Q: The target is a DUF1987 domain-containing protein from bacteria, and the binder is a nanobody. All residue numbers simply count along each chain as shown.

Target sequence: MEPIHREATTSTPTIHFDPVQHVLQISGESYPENAIAYYAPLIDALSTYLGEPAANLTIKLNVRYLNTSSVKSLMDIFDIADEAHRRGQTVEVYWYHDIDDDRSLQIAEEFSEDLTLPFHTEALSNGNTV

Starting design: QVQLQESGGGLEQPGGSLRLSCATSGVGVIIIAMGWYRQAPGKQRELVATFYGDDPAKYADFVEGRFTISRDNAKNTVYLQMNGLRPEDTAVYYCHALIAPEGSMVAYEYWGQGTQVTVSS

Computed backbone of the complex, before any changes:
Amino acid sequence: MEPIHREATTSTPTIHFDPVQHVLQISGESYPENAIAYYAPLIDALSTYLGEPAANLTIKLNVRYLNTSSVKSLMDIFDIADEAHRRGQTVEVYWYHDIDDDRSLQIAEEFSEDLTLPFHTEALSNGNTV
Amino acid sequence: QVQLQESGGGLEQPGGSLRLSCATSGVGVIIIAMGWYRQAPGKQRELVATFYGDDPAKYADFVEGRFTISRDNAKNTVYLQMNGLRPEDTAVYYCHALIAPEGSMVAYEYWGQGTQVTVSS
Repeated sequence: MEPIHREATTSTPTIHFDPVQHVLQISGESYPENAIAYYAPLIDALSTYLGEPAANLTIKLNVRYLNTSSVKSLMDIFDIADEAHRRGQTVEVYWYHDIDDDRSLQIAEEFSEDLTLPFHTEALSNGNTV
Repeated sequence: QVQLQESGGGLEQPGGSLRLSCATSGVGVIIIAMGWYRQAPGKQRELVATFYGDDPAKYADFVEGRFTISRDNAKNTVYLQMNGLRPEDTAVYYCHALIAPEGSMVAYEYWGQGTQVTVSS
């Protein structure tokens, strides 16, 4: 499976999907005009990747502002990951937030409310990103 | 209720100037991005210029240094100074903003009703 790398724009995040290291990273802000079209290649790749019973995945997020359609796209990603976890695959989420950003924690709790996979919230210390 | 109000459009001759303004009427909100799009008849809406957060303004290539976006953060207002107007700049110009309620990371898009800019041929 080919890796995915998308550089951030003023309205879209950095996306790095590495199927060899079993990591998906999404960082930055997301308010594309057409979130369905923007996220479709990633969602299709994740569905294919996690369709293999031996596949594992760590999802790392460091996001800030999201438009409503991006919220929906992230929920779709988390649902795919949670389904794989319920099938017995090792799939987990790390949600990173700035130490003083209570708003990020609130949305993370909303995303994780109905998920069964391990969903970790981690405060970022100075100078480091994931 | 958040509303965007544009003003400053009109009729101008080639080489002339116009200044557009757009003010946000909401309270208890955070402006994430604010700027201008345009739509000529029969064409898709396209970006003209915008601010994202504290980043330098982004301009479409067709602006070619002729337009300058500026802002007054105390008034939640952006301005578009349009110089060197050409007939192909004829369009409805829309104010566009990406705004989050205080306490939320979810941002919503808002559009003004548009102001007509006409440059005679």

The structures and the effects of the edits are computed, not measured: each effect is inferred from how a structure prediction model rates the interface, and whether any of these designs really binds is unknown. The first round makes three edits in CDR3: A100->H, G103->R and E109->W. What consequence do they have for the binding of the binder to the target?

A: Binding is predicted to become much weaker, so the starting design remains the best design so far. In it, the binder's A100 sits against the target's Y65, G103 lightly meets the target's R103 and Q106, and E109 just reaches the target's N67. With the edits, the model no longer settles on a trustworthy placement, so no new contacts can be read. One likely contributor is charge: G103->R brings a positive side chain towards the target's own positive R103. The three edits came together, so none can be blamed alone.

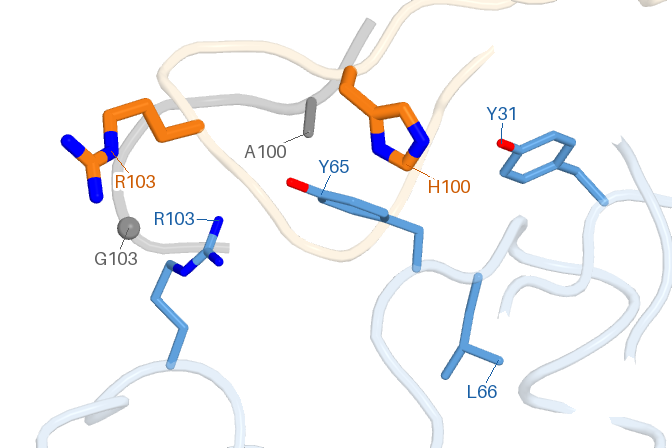
Close-up of A100->H and G103->R, with the old side chains gray, the new ones orange, and the target's Y31, Y65, L66 and R103 blue. Throughout, dashed lines are the polar contacts of just the one model drawn; the text follows the consensus of the predictions, so the two can differ.

Q: The next round changes two neighbours in CDR3, V106->N and A107->Y. Should I expect them to leave binding to the target intact, or change it?

A: Change it, much for the worse, by the model's estimate. The best design so far is still the start. There, V106 rests against the target's T68, while A107 pairs backbone to backbone with the target's L66. The variant's placement is too uncertain to show what replaces those contacts. V106->N swaps a greasy side chain for a polar one, which may cost some of the contact with T68, but the pair cannot be separated.

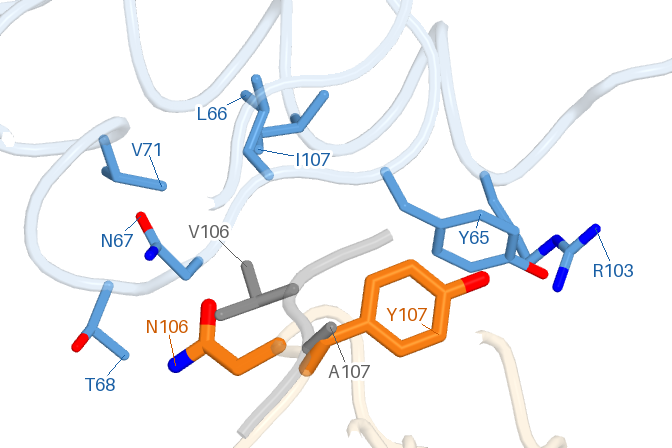
Close-up of A107->Y and V106->N, laid onto the earlier design's pose, near the target's Y65, L66, N67, T68, V71, R103 and I107.

Q: Now three more CDR3 edits on the starting design: L98->Y, M105->Q and E109->L. Does binding survive them intact?

A: No, it is predicted to weaken greatly, and the start stays in place. L98 lies against the target's Y31. M105 is the busiest residue of the loop: it touches the target's V63, R64, R103, S104 and I107, and its backbone bonds with that of L66. E109 only grazes N67. The model gives no reliable view of the new contacts. Replacing the greasy M105 with polar glutamine plausibly hurts where V63 and I107 are neighbours, though the other two edits may share the blame.

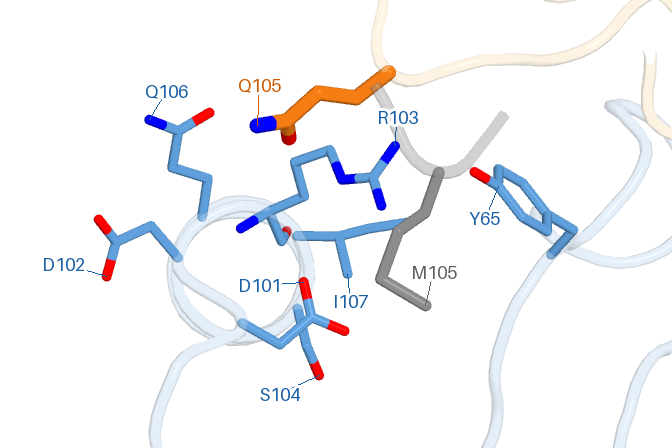
Close-up of M105->Q, laid onto the earlier design's pose, near the target's Y65, D101, D102, R103, S104, Q106 and I107.

Q: Take position 98 alone. If we swap in the L98->E variant, does the binder hold onto the target any differently?

A: Yes, it is expected to lose some of its hold, so the start is kept. This is a single edit, so the predicted loss belongs to it. Leucine gives the target's Y31 a greasy partner; glutamate is charged and probably suits that aromatic ring less well. The variant's own contacts cannot be read with confidence.

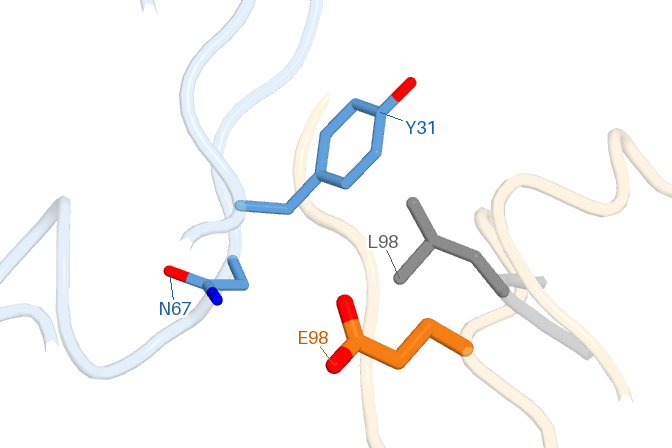
Close-up of L98->E, near the target's Y31 and N67.

Q: Moving to CDR2, the next round has one edit, Y52->S. How does it change affinity for the target?

A: It probably lowers it, according to the model, and the start remains the best design so far. Y52 lies against the target's T10 and Y31. Serine is far smaller and probably cannot cover both, although the variant's placement is too unsure to confirm this.

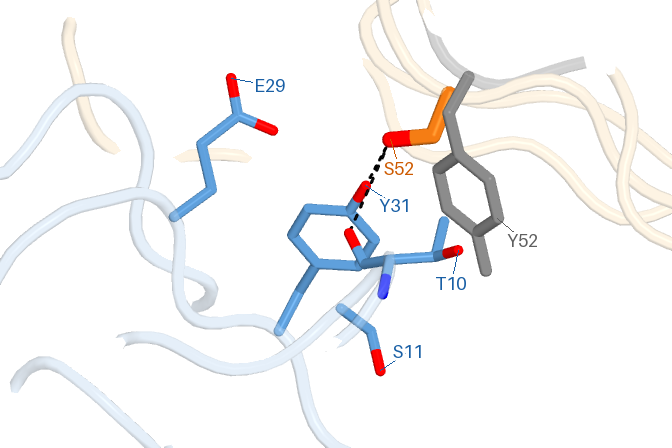
Close-up of Y52->S, near the target's T10, S11, E29 and Y31.

Q: The same position again, this time with Y52->E on the starting design. What consequence does that have for the binding of the binder to the target?

A: Binding is predicted to become stronger, and Y52->E is carried forward in a new best design. Glutamate itself does little here: it replaces the tyrosine's contacts with T10 and Y31 by a light touch on T10 and S11. The visible gains lie elsewhere. The binder's D55 now hydrogen-bonds to the target's T10, and V106 reaches V71. Perhaps the smaller, charged side chain lets the loop settle differently, but the contacts at position 52 do not explain the result.

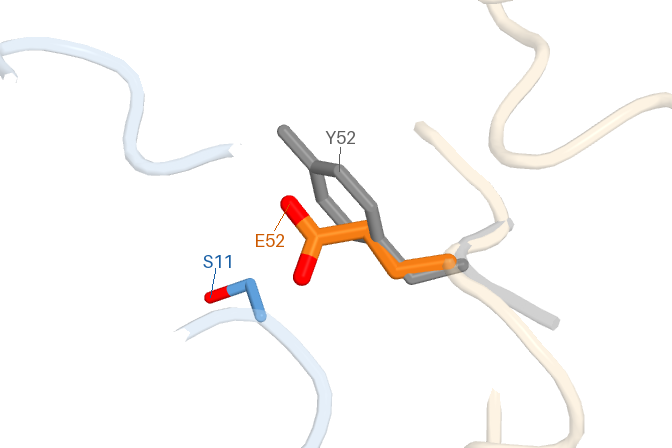
Close-up of Y52->E, with the old binder laid onto the new pose, near the target's S11.

Q: On that design, three edits come together: I32->L in CDR1, and L98->E and M105->I in CDR3. Should I expect them to leave binding to the target intact, or change it?

A: Change it, for the better, the model suggests. All three are carried forward. L32 keeps the contacts with the target's Y31 and Y65 and adds a hydrogen bond from its backbone to Y31. I105 keeps the backbone pairing with L66 and the contacts with R64, R103 and S104, and also meets Y65 and I107. E98, by contrast, gives up Y31 for a slight touch on N67. The same L98->E edit was predicted to hurt on its own in the starting design, so the other two may be outweighing it here, but this round cannot prove that.

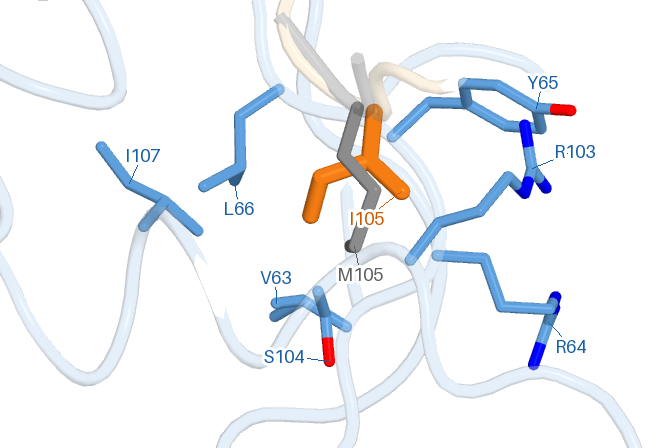
Close-up of M105->I, near the target's V63, R64, Y65, L66, R103, S104 and I107.

Q: Next come L32->V in CDR1, D55->W in CDR2 and I105->F in CDR3. Does binding survive these edits intact?

A: No, it is predicted to weaken greatly, and the best design so far does not change. The edits affect L32 on the target's Y31 and Y65, D55 with its hydrogen bond to T10, and the well-connected I105. What the new side chains do is not resolved. Tryptophan cannot supply the acid group of D55, so the link to T10 is probably lost, but the three effects are mixed.

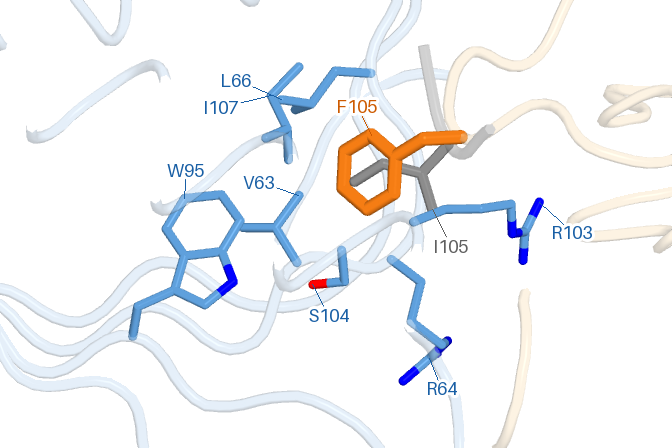
Close-up of I105->F, near the target's V63, R64, L66, W95, R103, S104 and I107.

Q: If we swap in the variant with L32->W, G103->D and I105->F, does the binder hold onto the target any differently?

A: Yes, its predicted hold is much poorer, and the design is not adopted. L32 and I105 both have several target neighbours, while G103 only brushes the target's R103. An aspartate there could in principle attract that arginine, yet the group as a whole fails in the model. The two larger aromatic side chains may simply not fit, though the round does not say which edit matters most.

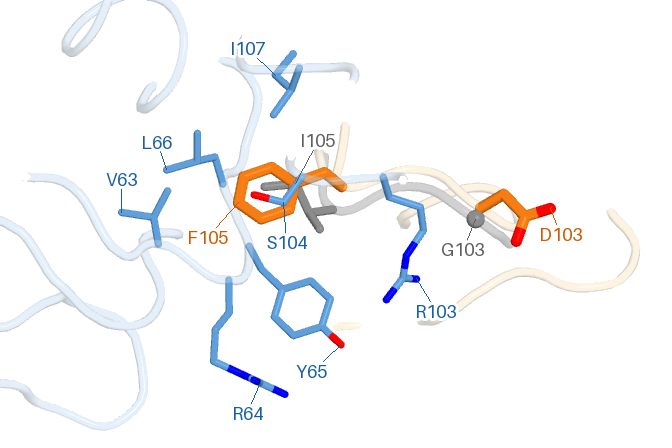
Close-up of I105->F and G103->D, near the target's V63, R64, Y65, L66, R103, S104 and I107.

Q: Here is L32->W by itself, on the same best design. How does it change affinity for the target?

A: It probably lowers it a great deal, so L32 stays. With no other edit present, the predicted loss belongs to tryptophan. Leucine sits against the target's Y31 and Y65 and bonds to Y31 through its backbone. Tryptophan is greasy too, so its much greater bulk is the likelier problem.

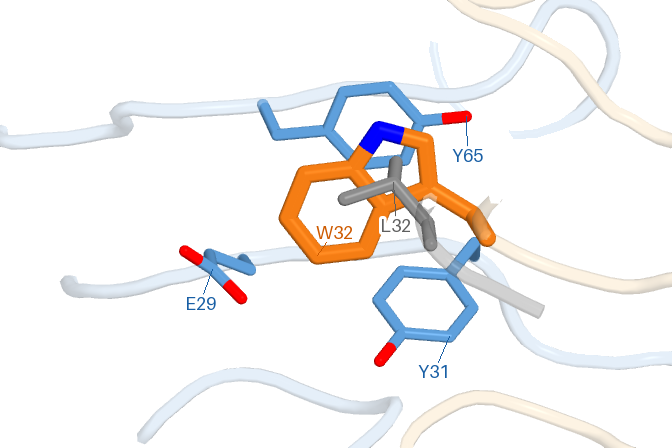
Close-up of L32->W, near the target's E29, Y31 and Y65.

Q: Another single edit, G103->Y in CDR3. What consequence does it have for the binding of the binder to the target?

A: Binding is predicted to become weaker, and G103 is kept. The contacts do not explain why: glycine lightly touches the target's R103, and tyrosine lightly touches both R103 and Q106. A large side chain gains almost nothing here, and any cost it brings is not visible in the contacts.

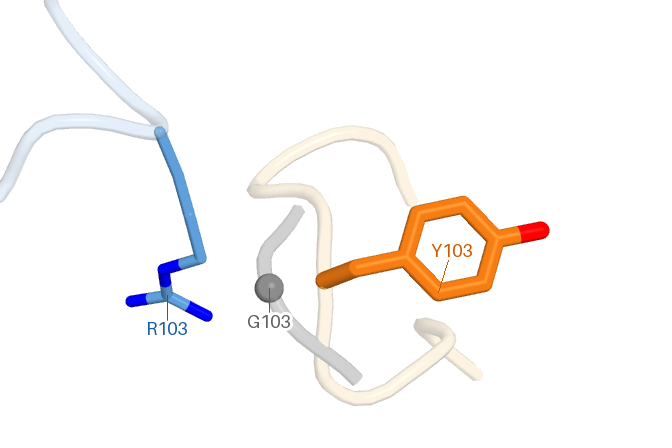
Close-up of G103->Y, near the target's R103.

Q: Three CDR3 edits follow: G103->L, I105->A and Y108->F. Should I expect them to leave binding to the target intact, or change it?

A: Change it, much for the worse, in the model's view. The best design so far stands. I105 touches the target's R64, Y65, R103, S104 and I107, and Y108 lies against T68. The variant has no dependable placement. Alanine is much smaller than isoleucine and probably leaves much of that surface uncovered, but the other edits could contribute.

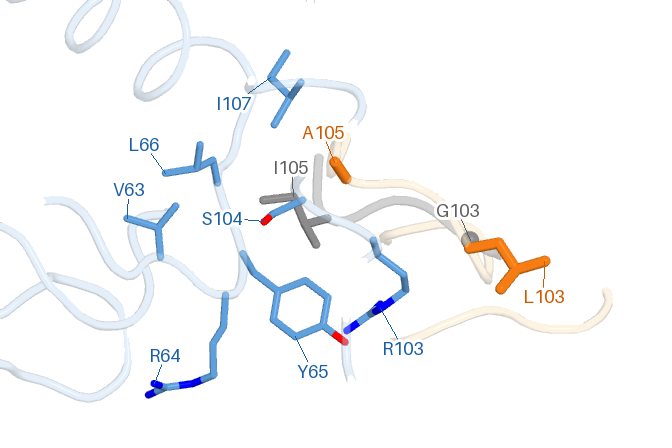
Close-up of I105->A and G103->L, laid onto the earlier design's pose, near the target's V63, R64, Y65, L66, R103, S104 and I107.

Q: Does binding survive S104->G, I105->F and Y108->F, again all in CDR3, intact?

A: No, a large weakening is predicted, and nothing is carried forward. The binder's S104 makes light contact with the target's Y65 and R103, beside the heavily used I105, and Y108 meets T68. The replacements' contacts are unclear. Phenylalanine is bulkier than isoleucine and may crowd position 105, but this round does not isolate it.

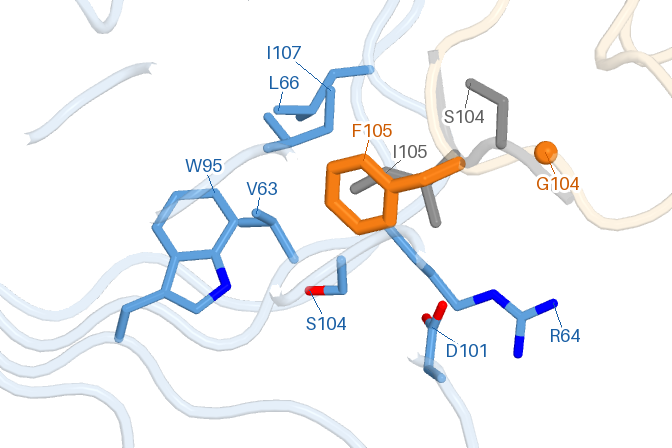
Close-up of I105->F and S104->G, near the target's V63, R64, L66, W95, D101, S104 and I107.

Q: If we swap in the variant with G103->Q, I105->Y and Y108->S, does the binder hold onto the target any differently?

A: Yes, it is expected to lose much of its hold, and the best design so far is unchanged. The same contacts are at stake: G103 near the target's R103, I105 across its five neighbours, and Y108 on T68. Serine is much smaller than tyrosine and probably covers T68 less well, while tyrosine at 105 adds bulk and a polar group. The model offers no firm contacts to weigh these against each other.

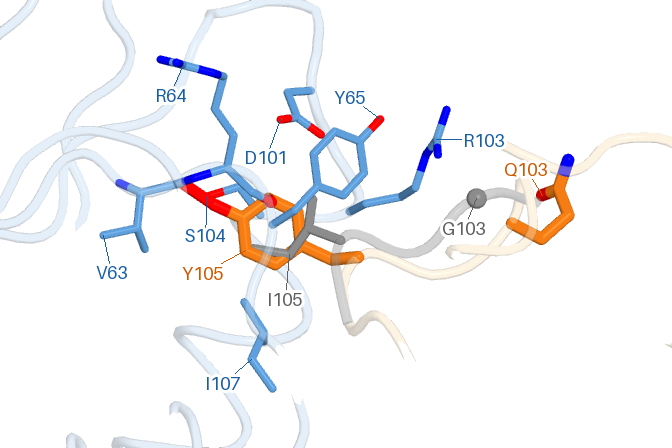
Close-up of I105->Y and G103->Q, near the target's V63, R64, Y65, D101, R103, S104 and I107.

Q: Now L32->M in CDR1 with A100->P in CDR3. How do they change affinity for the target?

A: They probably lower it, so neither is kept. M32 still touches the target's Y31 and Y65, and P100 still touches Y65. What disappears is the backbone hydrogen bond from position 32 to Y31, the binder's I30 contact with Y65, and a hydrogen bond from the binder's Y37 to E33. E98 gains a hydrogen bond to N67, which evidently does not make up for this in the model. Which edit causes the losses is unknown.

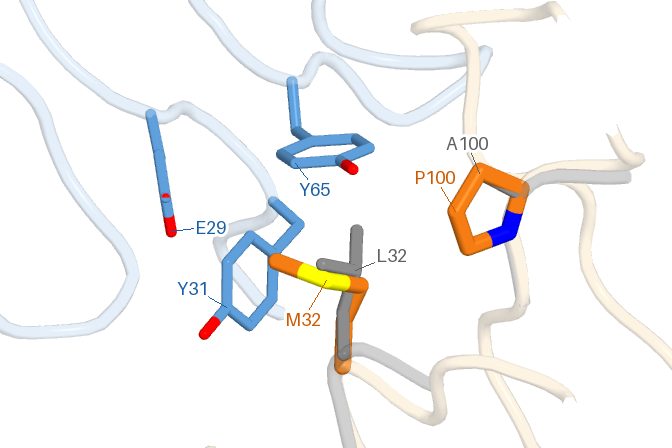
Close-up of L32->M and A100->P, near the target's E29, Y31 and Y65.

Q: The next pair is I30->R in CDR1 and E98->I in CDR3. What consequence do they have for the binding of the binder to the target?

A: Binding is predicted to become stronger, and both edits join the best design so far. R30 keeps the contact with the target's Y65 that I30 had. I98 trades a faint touch on N67 for a proper contact with Y31, a sensible match of greasy side chain and aromatic ring. The gain comes despite losing the Y37 bond to E33 and the A107 contact with N67. The two edits share the credit.

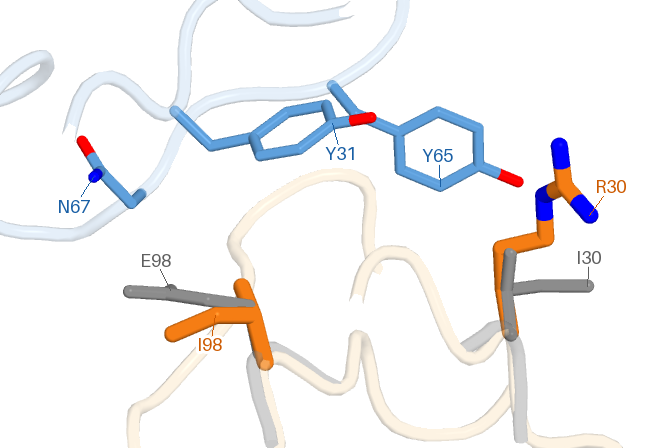
Close-up of I30->R and E98->I, near the target's Y31, Y65 and N67.

Q: One edit at the same CDR3 position: I98->L. Should I expect it to leave binding to the target intact, or change it?

A: Change it, for the better, as predicted, and L98 is carried forward. Both side chains lie against the target's Y31 and are equally greasy and similar in size, so the listed contacts do not explain the preference. Leucine's different branching may suit the spot better.

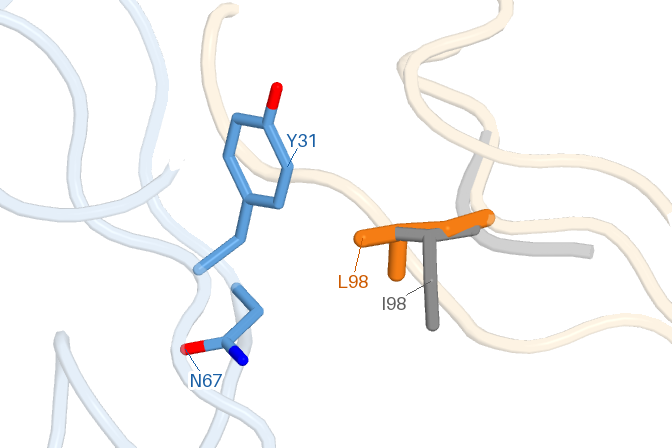
Close-up of I98->L, near the target's Y31 and N67.

Q: Which design ends up best, and how does it compare with the start?

A: It is the one just reached, and it is predicted to be far better than the start. It differs by I30->R, I32->L, Y52->E and M105->I; position 98 has returned to its original leucine.

Final design: QVQLQESGGGLEQPGGSLRLSCATSGVGVRILAMGWYRQAPGKQRELVATFEGDDPAKYADFVEGRFTISRDNAKNTVYLQMNGLRPEDTAVYYCHALIAPEGSIVAYEYWGQGTQVTVSS

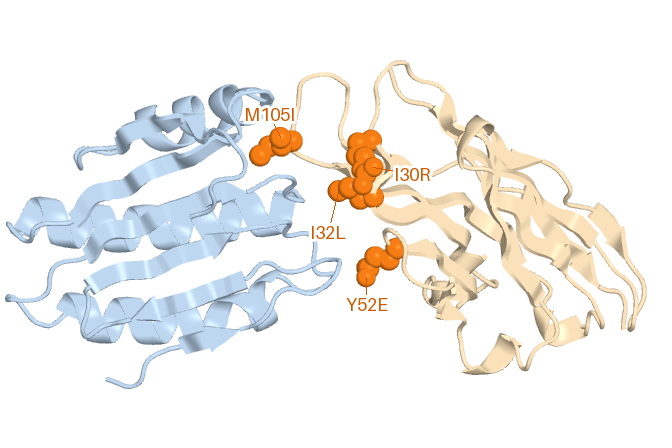
The whole final complex, with the target pale blue, the binder pale orange, and the side chains that differ from the start shown as orange spheres.

Q: What does this target want from a binder, then?

A: The predictions favor a greasy CDR3 centred on position 105, whose backbone pairs with the target's L66 while its side chain meets R64, Y65, R103, S104 and I107. Isoleucine is the best choice seen there. Glutamine, alanine, phenylalanine and tyrosine all appeared in losing groups, never alone, so the case against each is suggestive only.

The target's Y31 and Y65 favor compact, greasy partners. At 98, leucine does best and glutamate loses when tested alone. At 32, leucine is favored and tryptophan alone is strongly disfavored; valine and methionine lost only in company. A100 also lies on Y65, and its histidine and proline replacements were likewise never isolated. Arginine is accepted at 30, though its own share of the gain is unknown.

Near T10, an acid is worth keeping at 55 for its hydrogen bond. At 52, glutamate is favored over tyrosine, and tyrosine over serine, for reasons the contacts leave open.

G103 is best left small: tyrosine alone is predicted to hurt, and every other replacement sat in a losing group. V106, A107 and Y108 are also best kept, with the same doubt, since their replacements were only tried in combination. Above all, the predictions warn against adding bulk at 32 and charge at 98.